The target is a MerR family transcriptional regulator from an Actinomycetes bacterium.

Target sequence: MIENHIRTLLDAPEAGEGAPTLAHIEEMLTAGYARAMAIEGEQWRLQRRIVDIALRLADEYNELQARELRKLARELRAVEEDLVGIRALIRSLRARANEARAA

Starting antibody Fv, with its heavy chain (HC) and light chain (LC) each numbered sequentially: VH: QVQLVQSGGEVKKPGASVKVSCKASGYNITVYLTSWVRQAPGQGLEWMGWIFKGFNRTKYAQKVQGRVSMTIDTHTSTANMELRSLRSDDTAVYYCAKDDDYDGSPNPPGAIDVWGQGTTVTVSS VL: DVVMTQSPLSLPVTLGQPASISCRSSQSLLDSNGDNNLSWFQQRPGQSPRRLIYKVSNRASGVPDRFSGSGSGTDFTLKISRVEAEDVGVYYCMQGTHEPFTFGGGTKVEIK

In silico complex, binder last:
């Protein structure tokens, strides 16, 4: 997962020979934003499906659809946590880039 | 070194369009917001909007909504702003700027950092 | 829109003396992350703006330590501890919490 690659970069020294270059930090920012966009797409798709199934259940109860709704709700919660996580990593990468420019 | 170099000044008639370009160097233009701000002669600063290429996202100030388009050319590291249907009150110096605080959230804070040198646009009949 | 009110509009100062510029917002600038997104810019005659301070009190790289910022919520201050000749220009505050982002009207600093 790109999240682990970002965490590995953030664990590297802030300065000196082992520190990531500004170019490398910006490559990780590119990947982080692409990941965040993918997670946002997943969130939107889950939200649409949840609404669709909820409307069908309101018209006529169906046990199989009720189970699917519960599964999708858990998936949506997990996706929302992932979105919070990647945004926090992006903020940390930007802080690292700013320090690299100031050095 | 972070630097933004803008296209040269222009004189336009009312109803025309203008395109201001802004070449970025010293950073990856796709991972930062580019903001546009203008300054009418002898007046203060007015925010026009921002573009973020990494998310294909733009936001325009309501005052210019419908008349403005902002794009990023990643190959040339160049931001472009086009303002259409020009009026005399669009006479201003137009600045591009790098924004410093965006994490992909829908409502990023404004954190303008480095400014271009400005492009004077004069709209007169 | 958030109105940013600067005072004074004109600030004649004596070299070597302190200067203080006030910026007041019509709404709190505190965002959901706990940051007040208030910046200060200097525009020297004939130049583009230059960032001095971001998030109230953080000096931008290369800005002399005679510049400091303070405040919270709706009231913010830029201080120059000892004014130098190169400090002549117009100073703007900007709020970056609420779209559309807005600037103060500017404070012209000049040497008496």
């Amino acid at each position: 997962m790109i999240e682990n690659h970002i965490r590995t970069l953030l664990d590297a020294p802030e300065a000196g020979e082992g520190a990531p270059t500004l170019a490398h930090i910006e490559e990780m920012l590119t990947a982080g934003y692409a990941r965040a966009m993918a997670i946002e797409g997943e969130q939107w798709r889950l939200q649409r499906r949840i609404v669709d199934i909820a409307l069908r259940l309101a018209d006529e109860y169906n046990e199989l659809q009720a189970r699917e709704l519960r599964k999708l709700a858990r998936e949506l919660r997990a996706v929302e946590e992932d979105l919070v996580g990647i945004r926090a990593l992006i903020r940390s990468l930007r802080a690292r880039a700013n320090e690299a420019r100031a050095a | 070194q972070v630097q933004l170099v803008q296209s040269g000044g222009e004189v336009k008639k009312p109803g025309a369009s203008v395109k201001v370009s802004c070449k970025a160097s010293g950073y990856n233009i796709t991972v930062y917001l580019t903001s546009w701000v203008r300054q009418a002669p002898g007046q203060g600063l007015e925010w026009m909007g921002w573009i973020f290429k990494g998310f294909n996202r733009t936001k325009y100030a309501q005052k210019v909504q419908g008349r403005v388009s902002m794009t990023i050319d990643t190959h040339t590291s160049t931001a472009n702003m086009e303002l259409r249907s020009l009026r005399s009150d669009d006479t201003a110096v137009y600045y591009c700027a790098k924004d410093d605080d965006y994490d992909g959230s829908p409502n990023p804070p404004g954190a303008i950092d480095v400014w271009g040198q400005g492009t004077t646009v004069t709209v007169s009949s | 829109d958030v109105v940013m009110t600067q005072s004074p509009l004109s600030l004649p100062v004596t070299l070597g003396q302190p200067a203080s510029i006030s910026c007041r917002s019509s709404q709190s600038l505190l965002d959901s992350n706990g940051d007040n997104n208030l910046s200060w810019f200097q525009q020297r005659p004939g130049q583009s703006p230059r960032r001095l301070i971001y998030k109230v009190s953080n000096r931008a790289s290369g800005v002399p330590d005679r510049f400091s910022g303070s405040g919270s919520g709706t009231d913010f201050t830029l201080k120059i501890s000892r004014v130098e000749a190169e400090d002549v220009g117009v100073y703007y505050c900007m709020q970056g919490t609420h779209e559309p982002f807005t600037f103060g009207g500017g404070t012209k600093v000049e040497i008496k």

Every structure and every verdict on binding here comes from prediction, not measurement.

The first mutant, HC Val31Leu in CDR-H1, is predicted to bind more tightly than the starting design. Valine lies against target Leu29, Thr30 and Tyr33, and its backbone forms a hydrogen bond with target Arg94. Leucine keeps that packing and also reaches target Glu26, while the backbone bond moves to Tyr33. There are losses too: HC Asn28 and HC Tyr32 give up their hydrogen bonds to Glu26, and HC Phe55 leaves target Ala36. Leucine is one carbon larger, and its wider coverage of the helix plausibly outweighs these losses. This mutant becomes the working design.

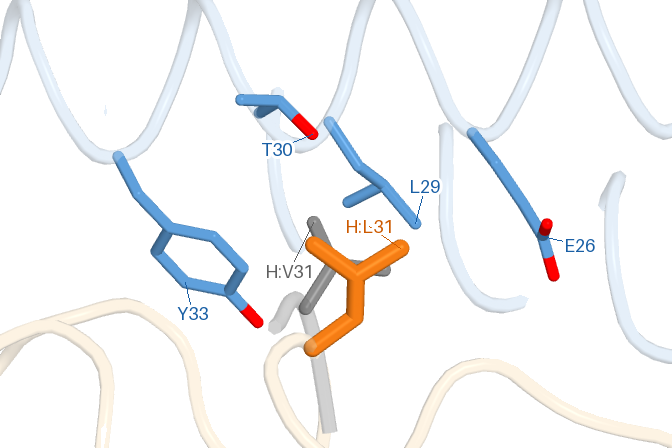
HC Val31Leu, with the old side chain in gray, the new one in orange, and target Glu26, Leu29, Thr30 and Tyr33 in blue. In every panel, a dashed line is a polar contact in that particular model; the text follows the consensus of the predictions, so the two can differ.

HC Asp103Met, in CDR-H3, is expected to be a far weaker binder than the working design. The aspartate rests against target Arg87, Ile90 and Arg91 and forms a salt bridge with Arg91. With methionine, the antibody cannot be placed reliably on the target, so there are no new contacts to read. A likely explanation is that a neutral side chain cannot stand in for a carboxylate beside these arginines. Aspartate stays.

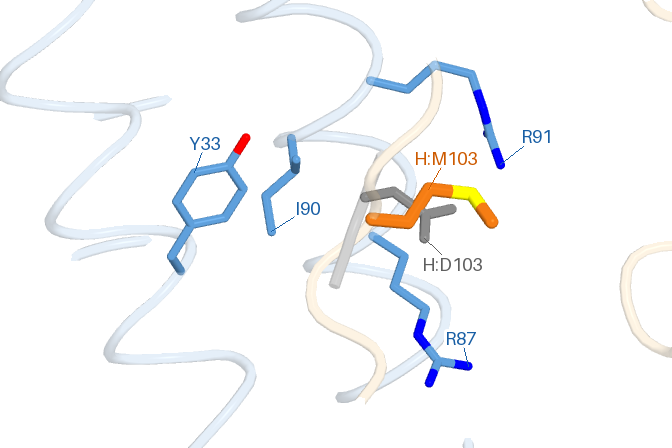
HC Asp103Met, shown with target Tyr33, Arg87, Ile90 and Arg91.

Further along the same loop, HC Pro106Arg is predicted to leave binding about the same. Proline only grazes target Arg87, and arginine makes similarly faint contact with target Glu40 and Arg87. Exchanging a rigid ring for a long, charged chain is a big chemical change, but it seems to matter little at the edge of the interface. The swap is not kept.

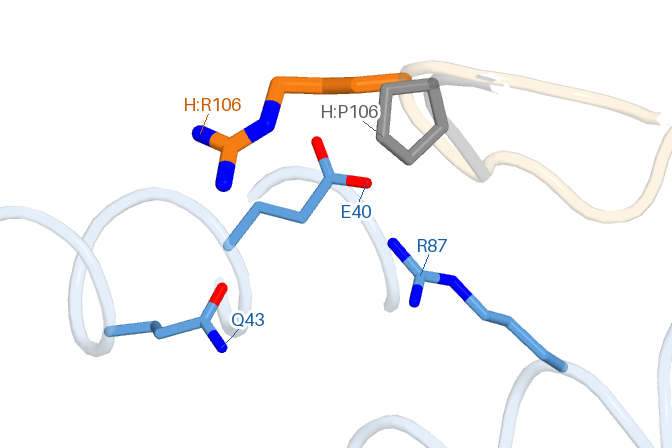
HC Pro106Arg near target Glu40, Gln43 and Arg87.

LC Ser61Ala, in CDR-L2, is computed to be neutral. Serine brushes target Ala102, and alanine has no lasting contact with the target. The serine hydroxyl therefore appears to contribute little, and the working design is unchanged.

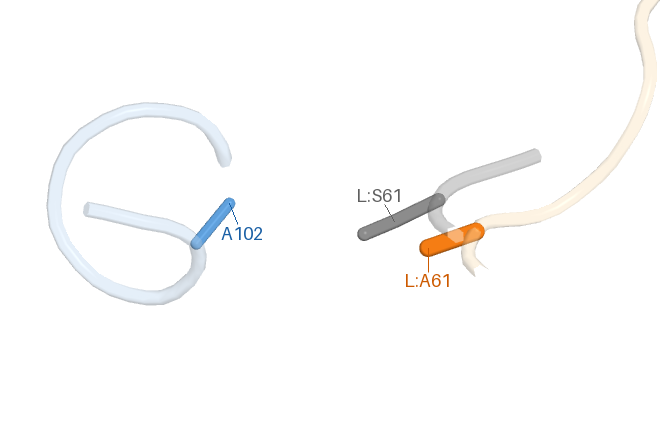
LC Ser61Ala beside target Ala102.

HC Phe55Met, in CDR-H2, is predicted to improve binding greatly. In the working design, phenylalanine sits against target Tyr33 and Met37. Methionine holds both and also reaches target Ala36. These residues form a largely nonpolar patch across neighboring helical turns, and a flexible, unbranched chain may follow its contour better than a flat ring does. The gain comes even though HC Leu31 loses its backbone hydrogen bond to Tyr33, HC Tyr102 stops packing against that residue, and HC Asp103 loses touch with target Ile90. The working design now carries HC Val31Leu/Phe55Met.

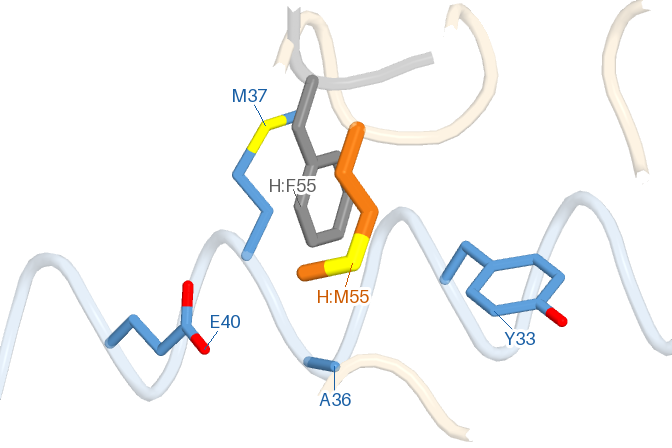
HC Phe55Met with target Tyr33, Ala36, Met37 and Glu40.

The mutant HC Asp103Glu is predicted to bind more weakly. Like aspartate, glutamate lies against target Arg87 and Arg91 and makes the salt bridge to Arg91, and it adds contact with target Ile90. These local contacts do not explain the decline. Elsewhere, HC Lys98 comes close to target Arg101, so the longer acid may shift the loop and bring positive charges together. Keeping the charge is evidently not enough, and aspartate is retained.

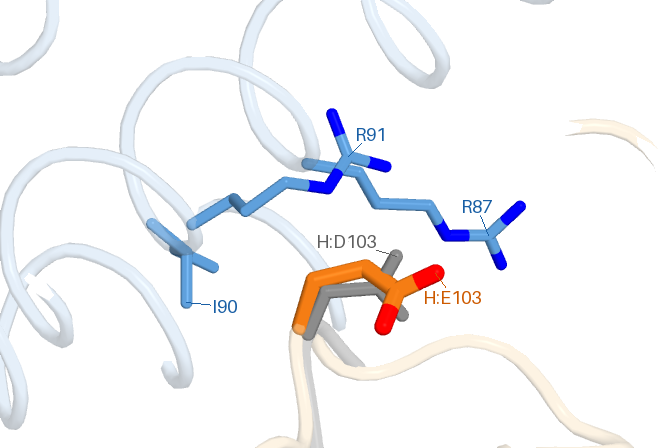
HC Asp103Glu among target Arg87, Ile90 and Arg91.

Back in CDR-H1, HC Tyr32Lys is predicted to be harmless, though no help. Tyrosine leans on target Arg94 and forms a hydrogen bond with target Arg101. Lysine loses both interactions and puts its positive charge near Arg101. The contacts alone would suggest a penalty, so they do not account for the result. Perhaps the tyrosine contributes less than it appears to. The swap is not carried forward.

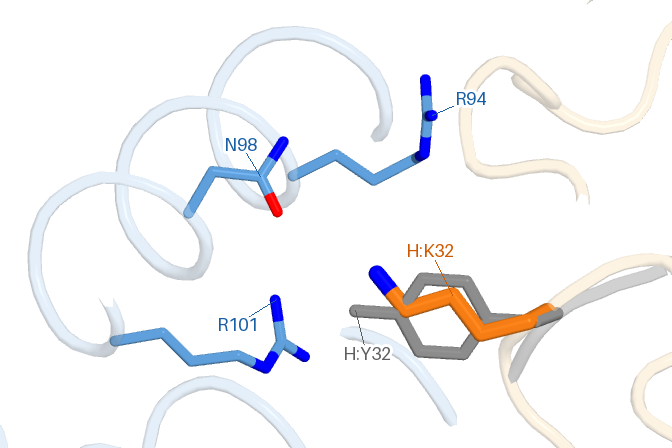
HC Tyr32Lys alongside target Arg94, Asn98 and Arg101.

HC Asp103Tyr is computed to be strongly unfavorable. Tyrosine still touches target Arg91, but the salt bridge and the packing against target Arg87 are gone, as is the backbone hydrogen bond from HC Tyr102 to target Tyr33. New hydrogen bonds, between the HC Leu31 backbone and Tyr33 and between HC Asp100 and target Asn98, do not make up the difference. Taken together, the swaps at HC 103 suggest that charge matters most and length matters as well: the neutral side chains fare far worse, and the longer acid costs less. Aspartate again stays.

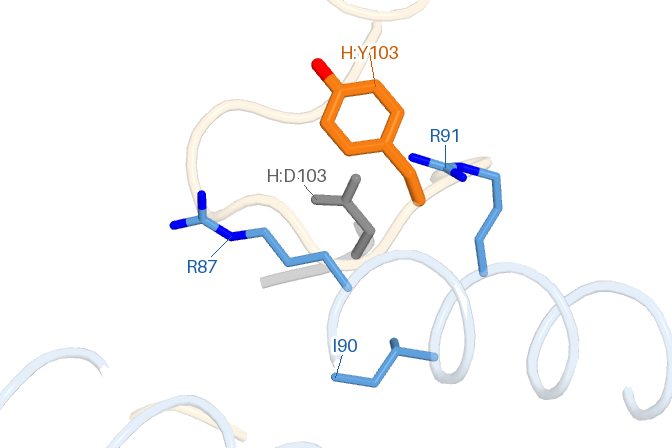
HC Asp103Tyr facing target Arg87, Ile90 and Arg91.

The double swap HC Phe52Ser/Arg57Asn, in CDR-H2, is predicted to impair binding severely. In the working design, HC Phe52 packs against target Tyr33 and HC Arg57 forms a salt bridge with target Glu40. The mutant yields no trustworthy model of the complex. Serine lacks the ring's nonpolar surface and asparagine lacks the charge, so either loss, or both, could be responsible. Neither swap is kept.

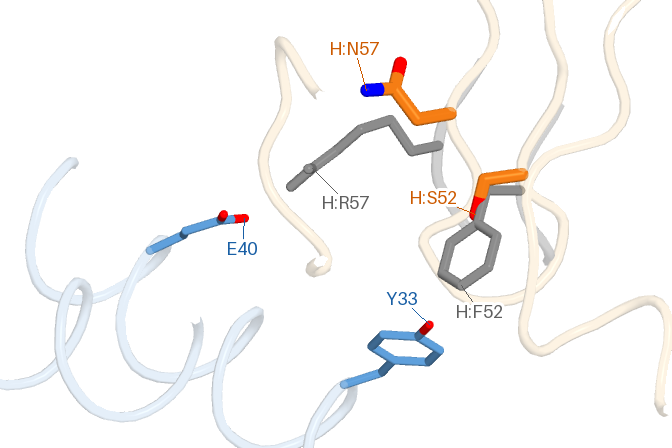
HC Phe52Ser/Arg57Asn with target Tyr33 and Glu40.

Much weaker binding is predicted for HC Asn28His/Met55Val. HC Asn28, in CDR-H1, only skims target Glu26, whereas HC Met55 covers target Tyr33, Ala36 and Met37. How the mutant sits on the target is uncertain. Short, branched valine probably cannot span the patch as methionine does, but the histidine is never tested alone and may share the blame. The working design stands.

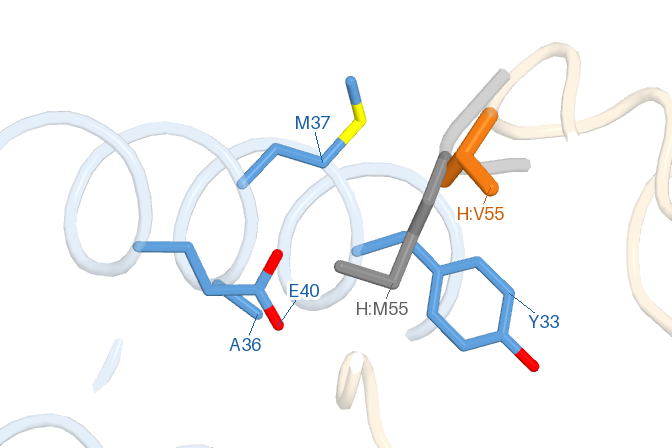
The HC Met55Val swap of this pair, with target Tyr33, Ala36, Met37 and Glu40.

HC Tyr102Val, in CDR-H3, is expected to be a weaker binder. Tyrosine engages target Tyr33 through a backbone hydrogen bond. Valine packs against target Tyr33 and Arg94, and its backbone bonds to Arg94 instead, while HC Leu31 regains a backbone bond to Tyr33. However, HC Arg57 now approaches target Arg87, and HC Lys98 approaches target Arg101. Repulsion between these positive groups may outweigh the added packing, which shows why a swap should be judged across the whole interface. Tyrosine is retained.

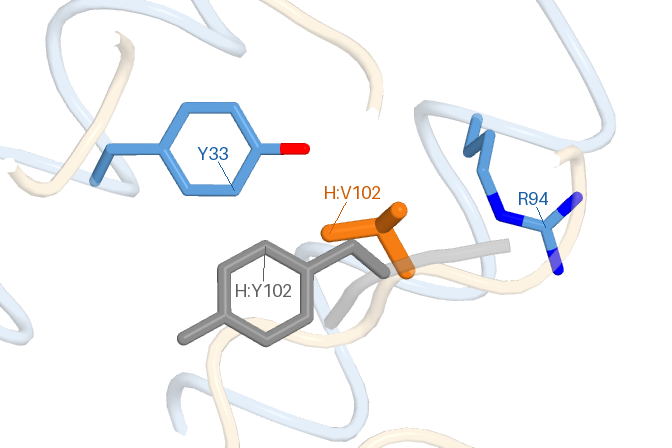
HC Tyr102Val next to target Tyr33 and Arg94.

HC Leu31Ile/Phe52Val is predicted to be very harmful. HC Leu31 lies along target Glu26, Leu29 and Tyr33, with a backbone hydrogen bond to target Arg94, and HC Phe52 also meets Tyr33. No dependable binding arrangement emerges for the mutant. Both new residues are hydrophobic, but both branch close to the backbone, and valine is much smaller than phenylalanine. Shape and reach thus seem to matter around Tyr33, although the two effects cannot be separated. Both swaps are dropped.

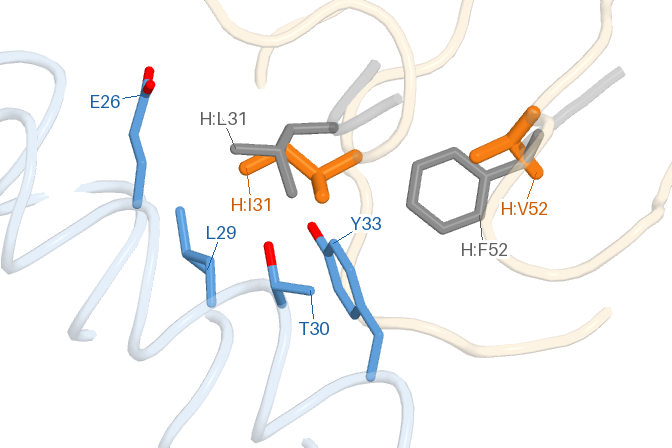
HC Leu31Ile/Phe52Val with target Glu26, Leu29, Thr30 and Tyr33.

HC Tyr32Arg/Met55Phe is computed to be highly unfavorable. At HC 32, arginine replaces the tyrosine's packing against target Arg94 and its hydrogen bond to target Arg101 with a like charge near both. At HC 55, phenylalanine keeps target Tyr33 and Met37 but loses target Ala36. This second swap reverses a large earlier gain and could explain the drop by itself. Repulsion may add to it, but lysine at HC 32 is tolerated, so the charge cannot be assumed to be at fault. The working design is unchanged.

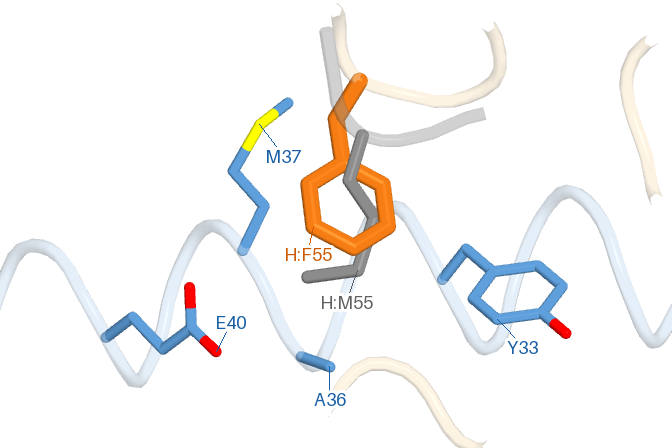
The HC Met55Phe swap of this pair, with target Tyr33, Ala36, Met37 and Glu40.

LC Ser61Ile is predicted to bind about as tightly as the working design. Serine now has no persistent contact with the target, and the bulkier isoleucine just reaches target Ala102. Since neither alanine nor isoleucine makes a difference, this position probably lies too far out to contribute much. Serine stays.

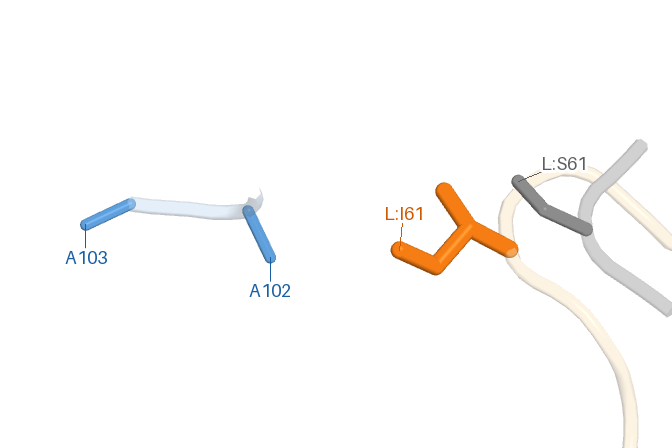
LC Ser61Ile near target Ala102 and Ala103.

HC Tyr32Gln/Gly54Met is expected to be a stronger binder. Glutamine gives up the tyrosine's packing against target Arg94 and its hydrogen bond to target Arg101, and forms a hydrogen bond with Arg94 instead. In CDR-H2, glycine makes only glancing contact with target Tyr33, whereas methionine settles against target Thr30 and Tyr33. The neighboring HC Met55 loses target Ala36, so that particular contact appears dispensable here. The gain may come from the added nonpolar surface, from the new polar interaction with Arg94, or from both, since neither swap is tested alone. Both join the working design.

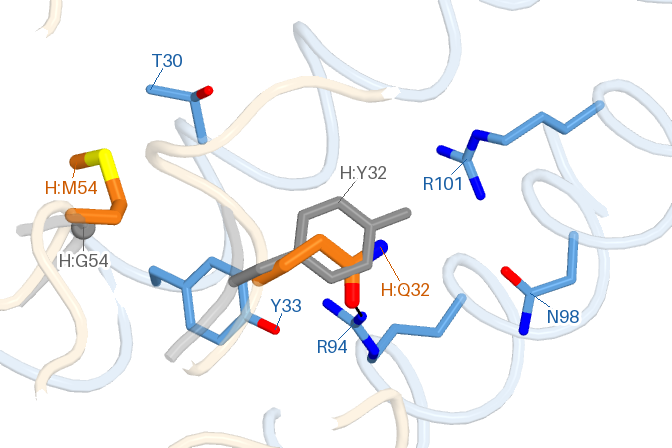
HC Tyr32Gln/Gly54Met with target Thr30, Tyr33, Arg94, Asn98 and Arg101.

The best design overall is HC Val31Leu/Tyr32Gln/Gly54Met/Phe55Met, with the LC unchanged. It is predicted to bind far more tightly than the starting antibody, and its interface is modelled with confidence.

Final sequence: VH: QVQLVQSGGEVKKPGASVKVSCKASGYNITLQLTSWVRQAPGQGLEWMGWIFKMMNRTKYAQKVQGRVSMTIDTHTSTANMELRSLRSDDTAVYYCAKDDDYDGSPNPPGAIDVWGQGTTVTVSS VL: DVVMTQSPLSLPVTLGQPASISCRSSQSLLDSNGDNNLSWFQQRPGQSPRRLIYKVSNRASGVPDRFSGSGSGTDFTLKISRVEAEDVGVYYCMQGTHEPFTFGGGTKVEIK

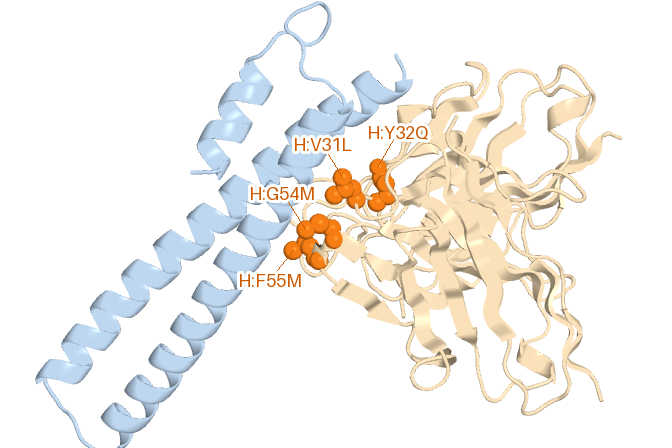
The whole final complex, with the target in pale blue, the binder in pale orange, and the side chains that differ from the start as orange spheres.

Against this target, the predictions favor a binder whose heavy chain covers the helical surface around target Tyr33 with nonpolar side chains of sufficient reach. Leucine at HC 31 and methionine at HC 55 have the clearest support, because each is predicted to help as a single swap. Phenylalanine at HC 52 and methionine at HC 54 complete the cluster, though the evidence for them comes from paired swaps.

Around that patch, the predictions favor matched polar groups: aspartate at HC 103 for target Arg91 and, less certainly, arginine at HC 57 for target Glu40. Target Arg94 forms hydrogen bonds with HC Gln32 and with the backbone at HC 31 and HC 100, and tyrosine is preferred to valine at HC 102. Little is gained by the swaps tried at the peripheral HC 106 and LC 61. What the predictions suggest avoiding is a neutral or longer side chain at HC 103, a phenyl ring at HC 55, small or beta-branched residues around target Tyr33, and changes that draw HC Arg57 or HC Lys98 toward the target's arginines.